Biochemist: The target is the ribosomal processing cysteine protease Prp from Fusobacterium.

Target sequence: MTKVEIFRKNGNIIGYKASGHSGYSEQESDIICSAISTSLQMTLIGIQEVLKLKVDFKINDGFLDVDLKNISQTKLTQTNILTEAMAIFLKELTKQYPKYIRLVEKEDK

Starting nanobody sequence: QLQLVESGGGLVQAGGSMRLSCAASRNIFLGILGWHRQAPGKQRELVAKIWYKYPEYADSVKGRFTISRDNTKNTVYLQMNSLKVEDTAVYYCAATDWDSGRTYWGQGTQVTVSS

In silico complex, binder last:
């Protein structure tokens, strides 16, 4: 099971984390883990390469942490296009495959 | 299955340079690629890793070693400059799925730095 946390503040996504792993390789598990991994990594690449923003992030075995807290309000409008698309996609995966993904949204006041 | 084959090791004098190569049997674009090393009597340690085009280095090699990748050749490189005797080790190529925790290892290549 992969846990994904999305951190929100004032209507913006200000970061996201993913942790955990499938444990055993099933064909369906590999497909769903790949879909989760691709959505998270594509979003980060989009922020870095398309929007040209320097983003604080860490990536290790079974762990991804993307920190957008230092992104200006003007630039958060742009990153939201990517991060909200990612969030919508992950919400659909969570509905259909609750065995493989847990999505948690947290409000940072 | 993913197979990794290292090459480029050997003997080099202190202060010298050496380039290691690791050929992967398939594309690993979204993986974390890295180099680890194990000196005699020591545990295996991370030397450098790269995700996409963003590298990270162990403090002991910062400024001396450079990790890079060529996705058209499915190959990751370690350029080692200003080599020291304490860099003597077997160097292992590794590829890791960050979300599954599965790690694939090469066979290792010996690097020996003589004074």
């Amino acid at each position: 099971m992969t846990k994904v946390e999305i951190f929100r503040k004032n209507g913006n996504i200000i970061g996201y984390k993913a942790s955990g792993h499938s444990g055993y390789s099933e064909q369906e598990s590999d497909i769903i883990c790949s879909a989760i991994s691709t959505s998270l990594q594509m979003t980060l690449i989009g922020i870095q390469e398309v929007l040209k923003l320097k983003v604080d992030f860490k990536i290790n075995d079974g762990f991804l942490d993307v920190d957008l807290k230092n992104i200006s309000q003007t630039k958060l409008t742009q990153t939201n296009i990517l991060t909200e698309a990612m969030a919508i996609f992950l919400k659909e995966l969570t509905k259909q495959y609750p065995k493989y993904i847990r999505l948690v949204e947290k409000e940072d006041k | 299955q993913l197979q990794l084959v290292e090459s480029g090791g050997g003997l080099v004098q202190a202060g010298g340079s050496m380039r290691l190569s690791c050929a992967a049997s398939r594309n690993i674009f979204l993986g974390i690629l890295g180099w680890h090393r194990q000196a005699p009597g020591k545990q295996r340690e991370l030397v450098a890793k790269i995700w996409y085009k963003y590298p990270e280095y162990a403090d002991s090699v910062k400024g001396r070693f450079t990790i890079s990748r060529d996705n058209t050749k499915n190959t990751v490189y370690l350029q080692m400059n200003s080599l020291k005797v304490e860099d003597t080790a077997v160097y292992y190529c590794a590829a890791t799925d960050w979300d599954s925790g599965r790690t694939y290892w090469g066979q290792g290549t010996q690097v020996t730095v003589s004074s």

Structural biologist: Every structure and binding effect we discuss is computed rather than measured.

Biochemist: Numbering sequentially along each chain, what happens on mutating the binder's tyrosine 52 to proline and glutamate 56 to aspartate?

Structural biologist: The variant ranks far worse. Tyr52 lies against the target's Ile45 and Glu49, while Glu56 only grazes target Ile59. The mutant has no reliable pose. Proline may distort CDR2, but the two mutations cannot be separated.

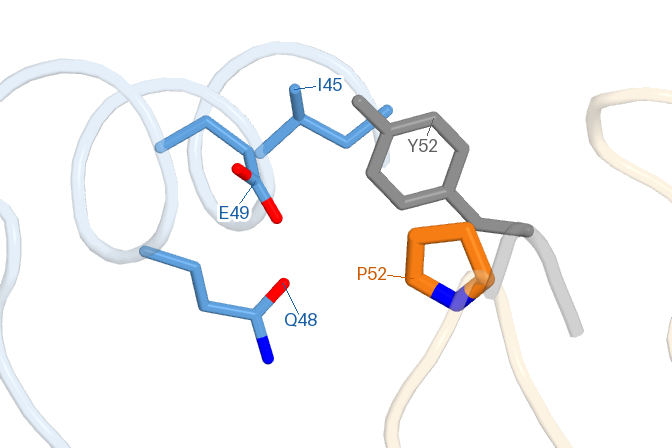
Tyrosine 52 to proline, with the old side chain gray, the new one orange, and target Ile45, Gln48 and Glu49 blue. Dashes in these pictures mark polar contacts in a single prediction; the text follows the consensus of the predictions, so the two can differ.

Biochemist: What about tyrosine 54 to leucine, aspartate 99 to threonine and arginine 102 to serine?

Structural biologist: They are predicted to be highly deleterious, leaving the binder's placement uncertain. Tyr54 rests on target Gln48 and Phe57 and hydrogen-bonds to Glu49, a bond leucine cannot make. The other two residues hardly reach the target, so I suspect position 54.

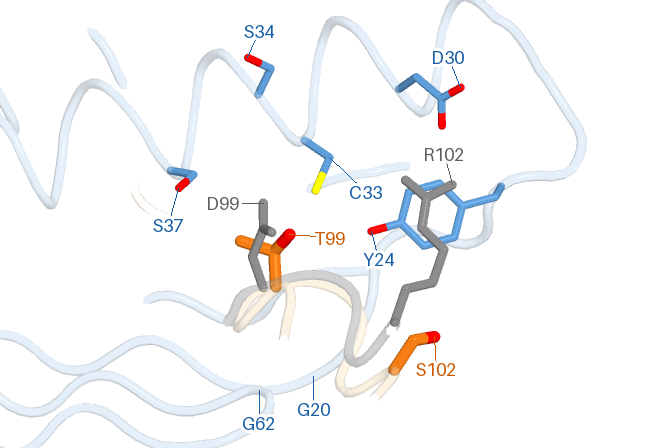
Aspartate 99 to threonine and arginine 102 to serine, with target Cys33, Ser34 and Ser37.

Biochemist: And tryptophan 51 to valine with threonine 96 to lysine?

Structural biologist: The modelled interface deteriorates sharply, and no dependable pose remains. Trp51 hydrogen-bonds to target Gln41 and covers Leu44, Ile45, Phe57 and Ile59. Valine is probably too small for that hydrophobic patch, though replacing Thr96, which touches target Asp61, may contribute.

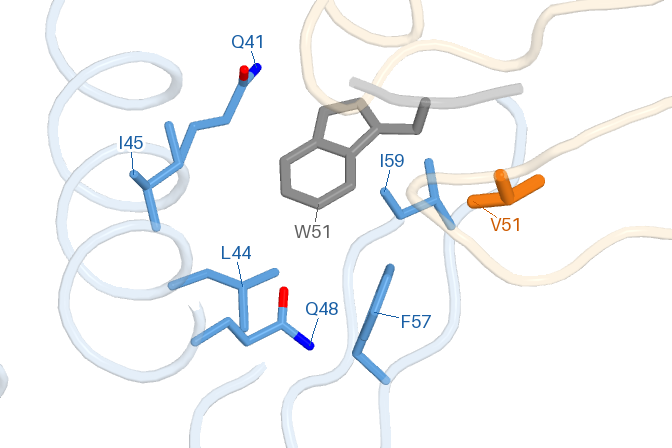
Tryptophan 51 to valine, with target Gln41, Leu44, Ile45 and Phe57.

Biochemist: How do tryptophan 51 to glutamate and tryptophan 98 to histidine fare?

Structural biologist: They are predicted to destabilize the complex greatly. Trp98 normally sits against target Ser37, Leu40, Gln41 and Ile59. The new contacts are uncertain, but a charge at 51 and a smaller polar ring at 98 seem ill suited to these largely nonpolar surfaces.

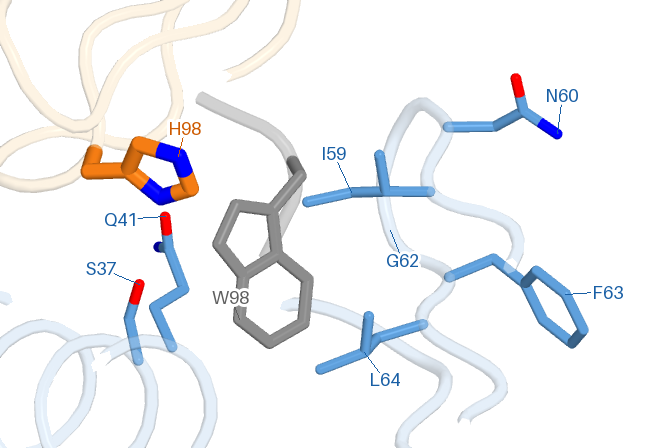
Tryptophan 98 to histidine, overlaid on the parent pose, with target Ser37, Gln41 and Ile59.

Biochemist: What follows from tyrosine 52 to threonine and aspartate 99 to tyrosine?

Structural biologist: This step ranks worse, without a trustworthy pose. It removes the ring lying on target Ile45 and adds one near target Cys33 and Ser37. Either lost packing or new crowding could be responsible.

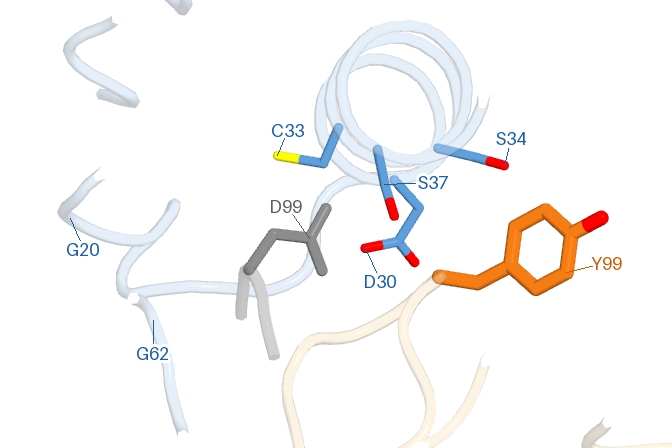
Aspartate 99 to tyrosine, overlaid on the parent pose, with target Cys33, Ser34 and Ser37.

Biochemist: And isoleucine 32 to tyrosine with tyrosine 54 to glutamate?

Structural biologist: The pair is predicted to be damaging, and its geometry is unresolved. Ile32 fits against target Ile59 and Asn60, where tyrosine may be too bulky. Glutamate at 54 would bring a negative charge toward target Glu49.

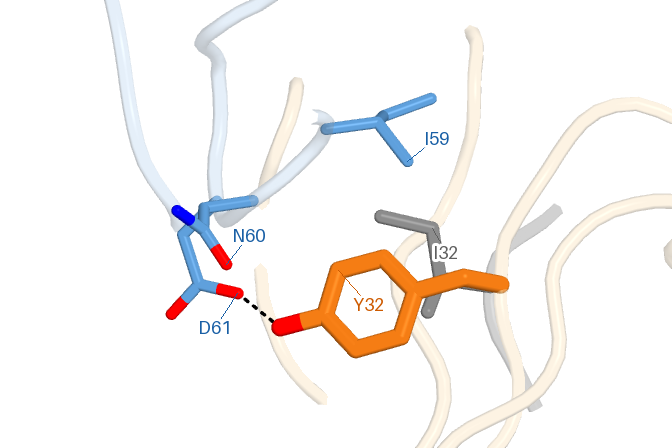
Isoleucine 32 to tyrosine, with target Ile59, Asn60 and Asp61.

Biochemist: What of lysine 49 to serine, tyrosine 54 to leucine and tryptophan 98 to histidine?

Structural biologist: That variant ranks much worse and cannot be placed with confidence. Binder Lys49 hydrogen-bonds to target Asn60 and the Ile59 backbone, probably beyond serine's reach. Two large aromatic side chains go too, so the cause is ambiguous.

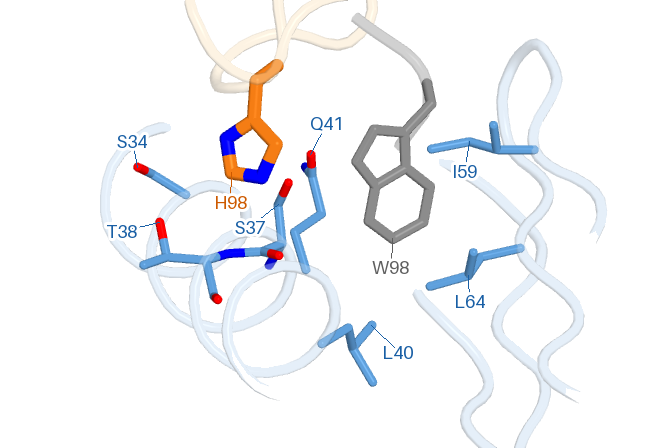
Tryptophan 98 to histidine, overlaid on the parent pose, with target Ser37, Leu40 and Gln41.

Biochemist: How about tryptophan 51 to methionine and tryptophan 98 to phenylalanine?

Structural biologist: The prediction is strongly deleterious, with no settled pose. Both replacements are hydrophobic, but they are smaller and lack the ring NH that can bond to target Gln41. Hydrophobicity alone appears insufficient for at least one position.

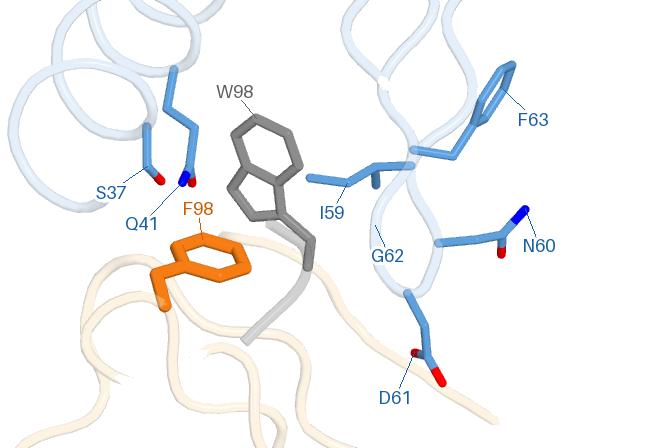
Tryptophan 98 to phenylalanine, overlaid on the parent pose, with target Ser37, Gln41 and Ile59.

Biochemist: And tyrosine 52 to aspartate, tryptophan 98 to tyrosine and arginine 102 to glutamate?

Structural biologist: These are predicted to be neutral, so the parent sequence stays. Tyr98 keeps contact with target Ser37, Gln41 and Ile59 and hydrogen-bonds to the Phe63 backbone. The binder's Leu30 backbone also gains a bond to Gln41. Those gains may offset placing Asp52 near the target's like-charged Glu49. Glu102 makes no lasting contact.

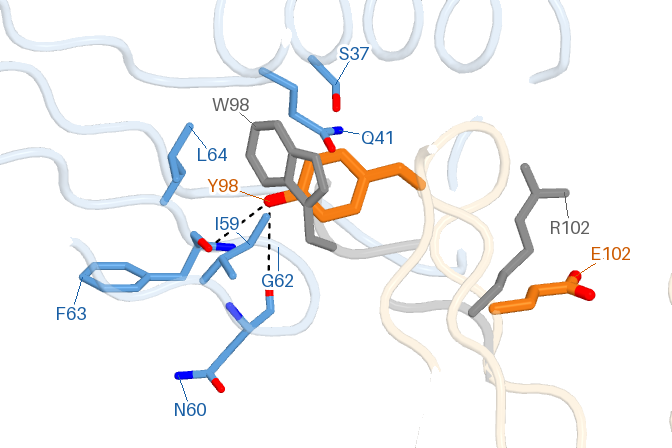
Tryptophan 98 to tyrosine and arginine 102 to glutamate, with the parent overlaid on the new pose beside target Gln41 and Phe63.

Biochemist: What do glycine 31 to leucine and serine 100 to arginine do?

Structural biologist: The modelled interface improves, and this becomes the parent sequence. Ser100 merely brushes target His21, whereas Arg100 forms a salt bridge with target Asp30 and leans on Cys33. Binder Asp99 gains hydrogen bonds to target Thr2 and Ser22, although Tyr54 loses its bond to Glu49. Leu31 has no persistent contact, making arginine the likelier contributor.

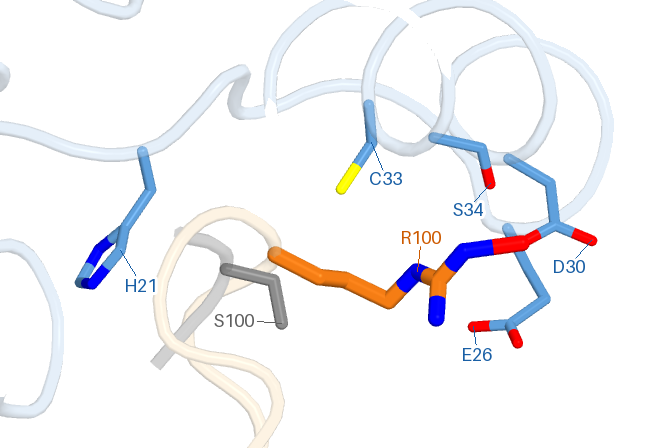
Serine 100 to arginine, with target His21, Asp30 and Cys33.

Biochemist: And tryptophan 51 to leucine with glycine 101 to leucine?

Structural biologist: This step is predicted to be severely damaging, and it yields no credible pose. Leucine cannot reproduce Trp51's broad ring or its bond to target Gln41. Added bulk at 101, near target His21 and Asp61, might also matter.

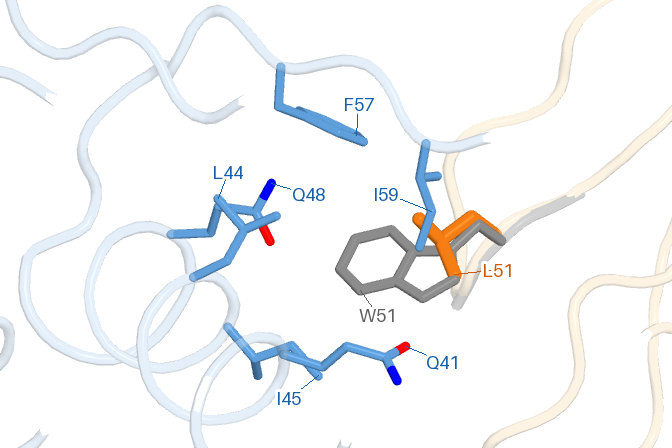
Tryptophan 51 to leucine, overlaid on the parent pose, with target Gln41, Leu44 and Phe57.

Biochemist: What about leucine 30 to asparagine and aspartate 99 to leucine?

Structural biologist: They are predicted to be tolerated, ranking about level, and are not kept. Leu99 trades aspartate's hydrogen bonds for packing against target Thr2, Cys33, Ile36 and Ser37, while position 30 loses most of its contact with target Gln41. The changes plausibly cancel.

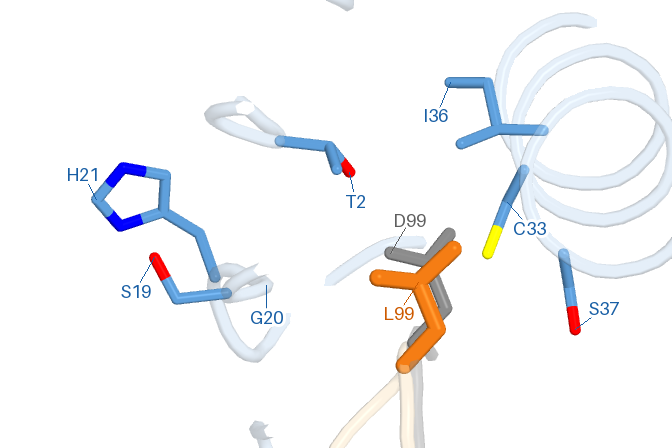
Aspartate 99 to leucine, with target Thr2, Cys33, Ile36 and Ser37.

Biochemist: How do isoleucine 28 to valine, aspartate 99 to proline and glycine 101 to arginine fare?

Structural biologist: They are predicted to be beneficial, and all three carry forward. Pro99 nestles against target Cys33 and Ser37, with a backbone hydrogen bond to His21 replacing the bonds to Thr2 and Ser22. Where glycine scarcely touches, Arg101 bonds to the target's Gly20 backbone and lies along His21, Ser22 and Gly62. Binder Trp98 shifts its hydrogen bond from Ser37 to Gln41, and Tyr54 regains Glu49. Val28 makes no consistent contact, so CDR3 probably explains the gain.

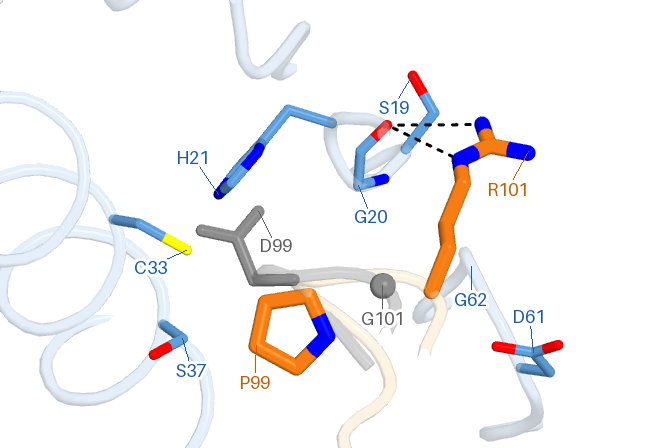
Aspartate 99 to proline and glycine 101 to arginine, with target Gly20, His21, Cys33 and Ser37.

Biochemist: And leucine 30 to glutamate with lysine 53 to tyrosine?

Structural biologist: The variant ranks better and becomes the parent sequence. The contacts do not readily explain why. Position 30 skims target Gln41 either way, and Tyr53 gives up lysine's salt bridge to target Glu49 without a steady replacement. Neighbouring Tyr54 does gain a hydrogen bond to target Gln48.

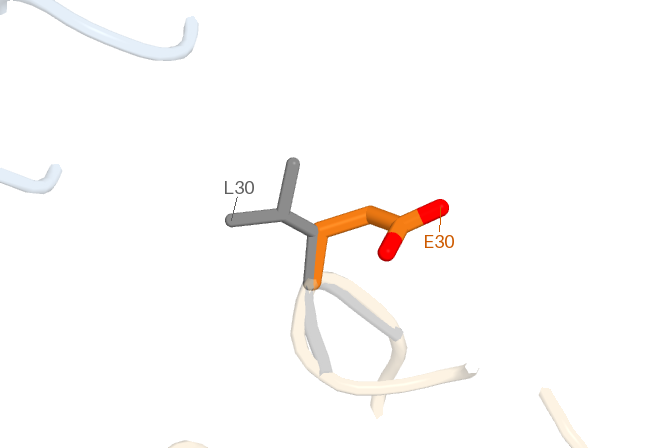
Leucine 30 to glutamate, with no target residue close enough to draw.

Biochemist: What comes of isoleucine 32 to valine and tyrosine 52 to asparagine?

Structural biologist: The modelled interface deteriorates. The shorter Val32 keeps target Ile59 but loses Asn60. Asn52 hydrogen-bonds to target Gln41, while Trp98 loses its own bond there, perhaps through competition. Binder Trp51 also loses contact with Ile45, and Tyr54 its bond to Gln48; new packing elsewhere apparently fails to compensate.

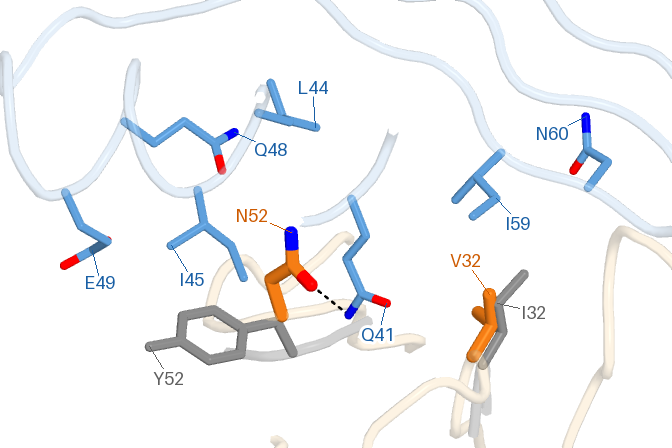
Tyrosine 52 to asparagine and isoleucine 32 to valine, with target Gln41, Ile45, Ile59 and Asn60.

Biochemist: And tryptophan 98 to tyrosine, proline 99 to serine and arginine 101 to threonine?

Structural biologist: Together they are predicted to destabilize the complex substantially, leaving no clear pose. Tyrosine at 98 is tolerated in an earlier combination, so the cost may lie in losing proline's fit against target Cys33 and arginine's reach to target Gly20. Trp98 could also matter more in this remodelled loop.

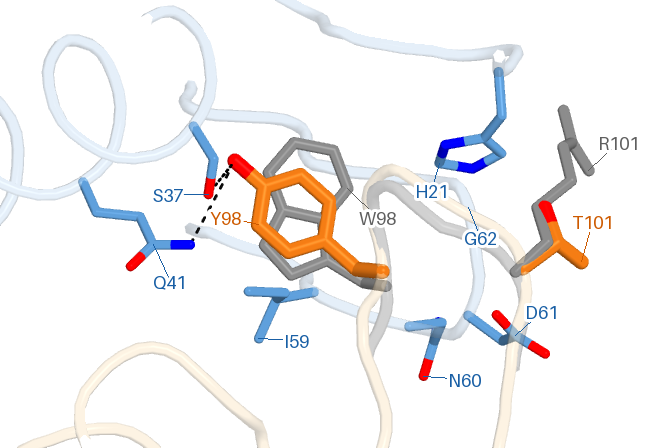
Tryptophan 98 to tyrosine and arginine 101 to threonine, with target His21, Gln41 and Gly62.

Biochemist: What about tryptophan 51 to leucine, tyrosine 54 to valine and proline 99 to phenylalanine?

Structural biologist: This step ranks far worse, with the binder's position undetermined. It removes both rings that meet target Phe57, along with their hydrogen-bonding groups. Phenylalanine may additionally crowd target Cys33 and Ser37.

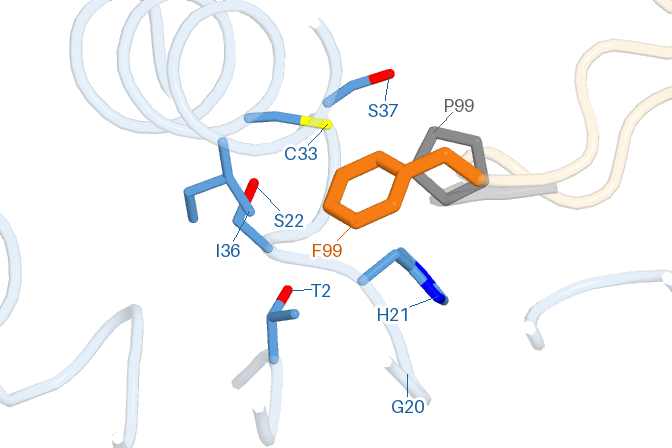
Proline 99 to phenylalanine, with target His21, Cys33 and Ser37.

Biochemist: Which design is best overall?

Structural biologist: The one carrying Val28, Glu30, Leu31, Tyr53, Pro99, Arg100 and Arg101. It ranks far better than the start, and its interface is confidently predicted.

Its sequence is: QLQLVESGGGLVQAGGSMRLSCAASRNVFELILGWHRQAPGKQRELVAKIWYYYPEYADSVKGRFTISRDNTKNTVYLQMNSLKVEDTAVYYCAATDWPRRRTYWGQGTQVTVSS

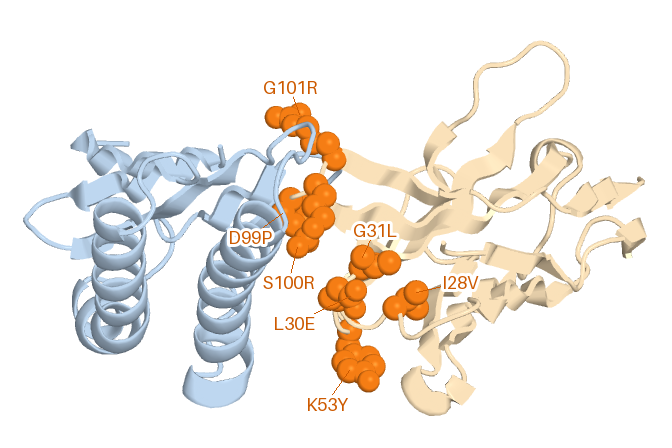
The final complex, with the target pale blue, the binder pale orange and side chains differing from the start as orange spheres.

Biochemist: So what does this target want from a binder?

Structural biologist: The predictions favor large aromatics that also hydrogen-bond: Trp51 on the hydrophobic patch beside target Gln41, Tyr54 at target Gln48 and Glu49, and Trp98 between target Ser37 and Ile59. In support, binder Ile32, Tyr52 and Thr96 supply packing, and Lys49 reaches the target's Ile59 backbone. In CDR3, they favor compact proline at 99, then arginines reaching target Asp30 and the Gly20 backbone.

Every variant replacing Trp51 or Tyr54 ranks worse, as do those with histidine or phenylalanine at 98 or an aromatic ring at 99. Those are the choices to avoid, bearing in mind that each appears only alongside other mutations.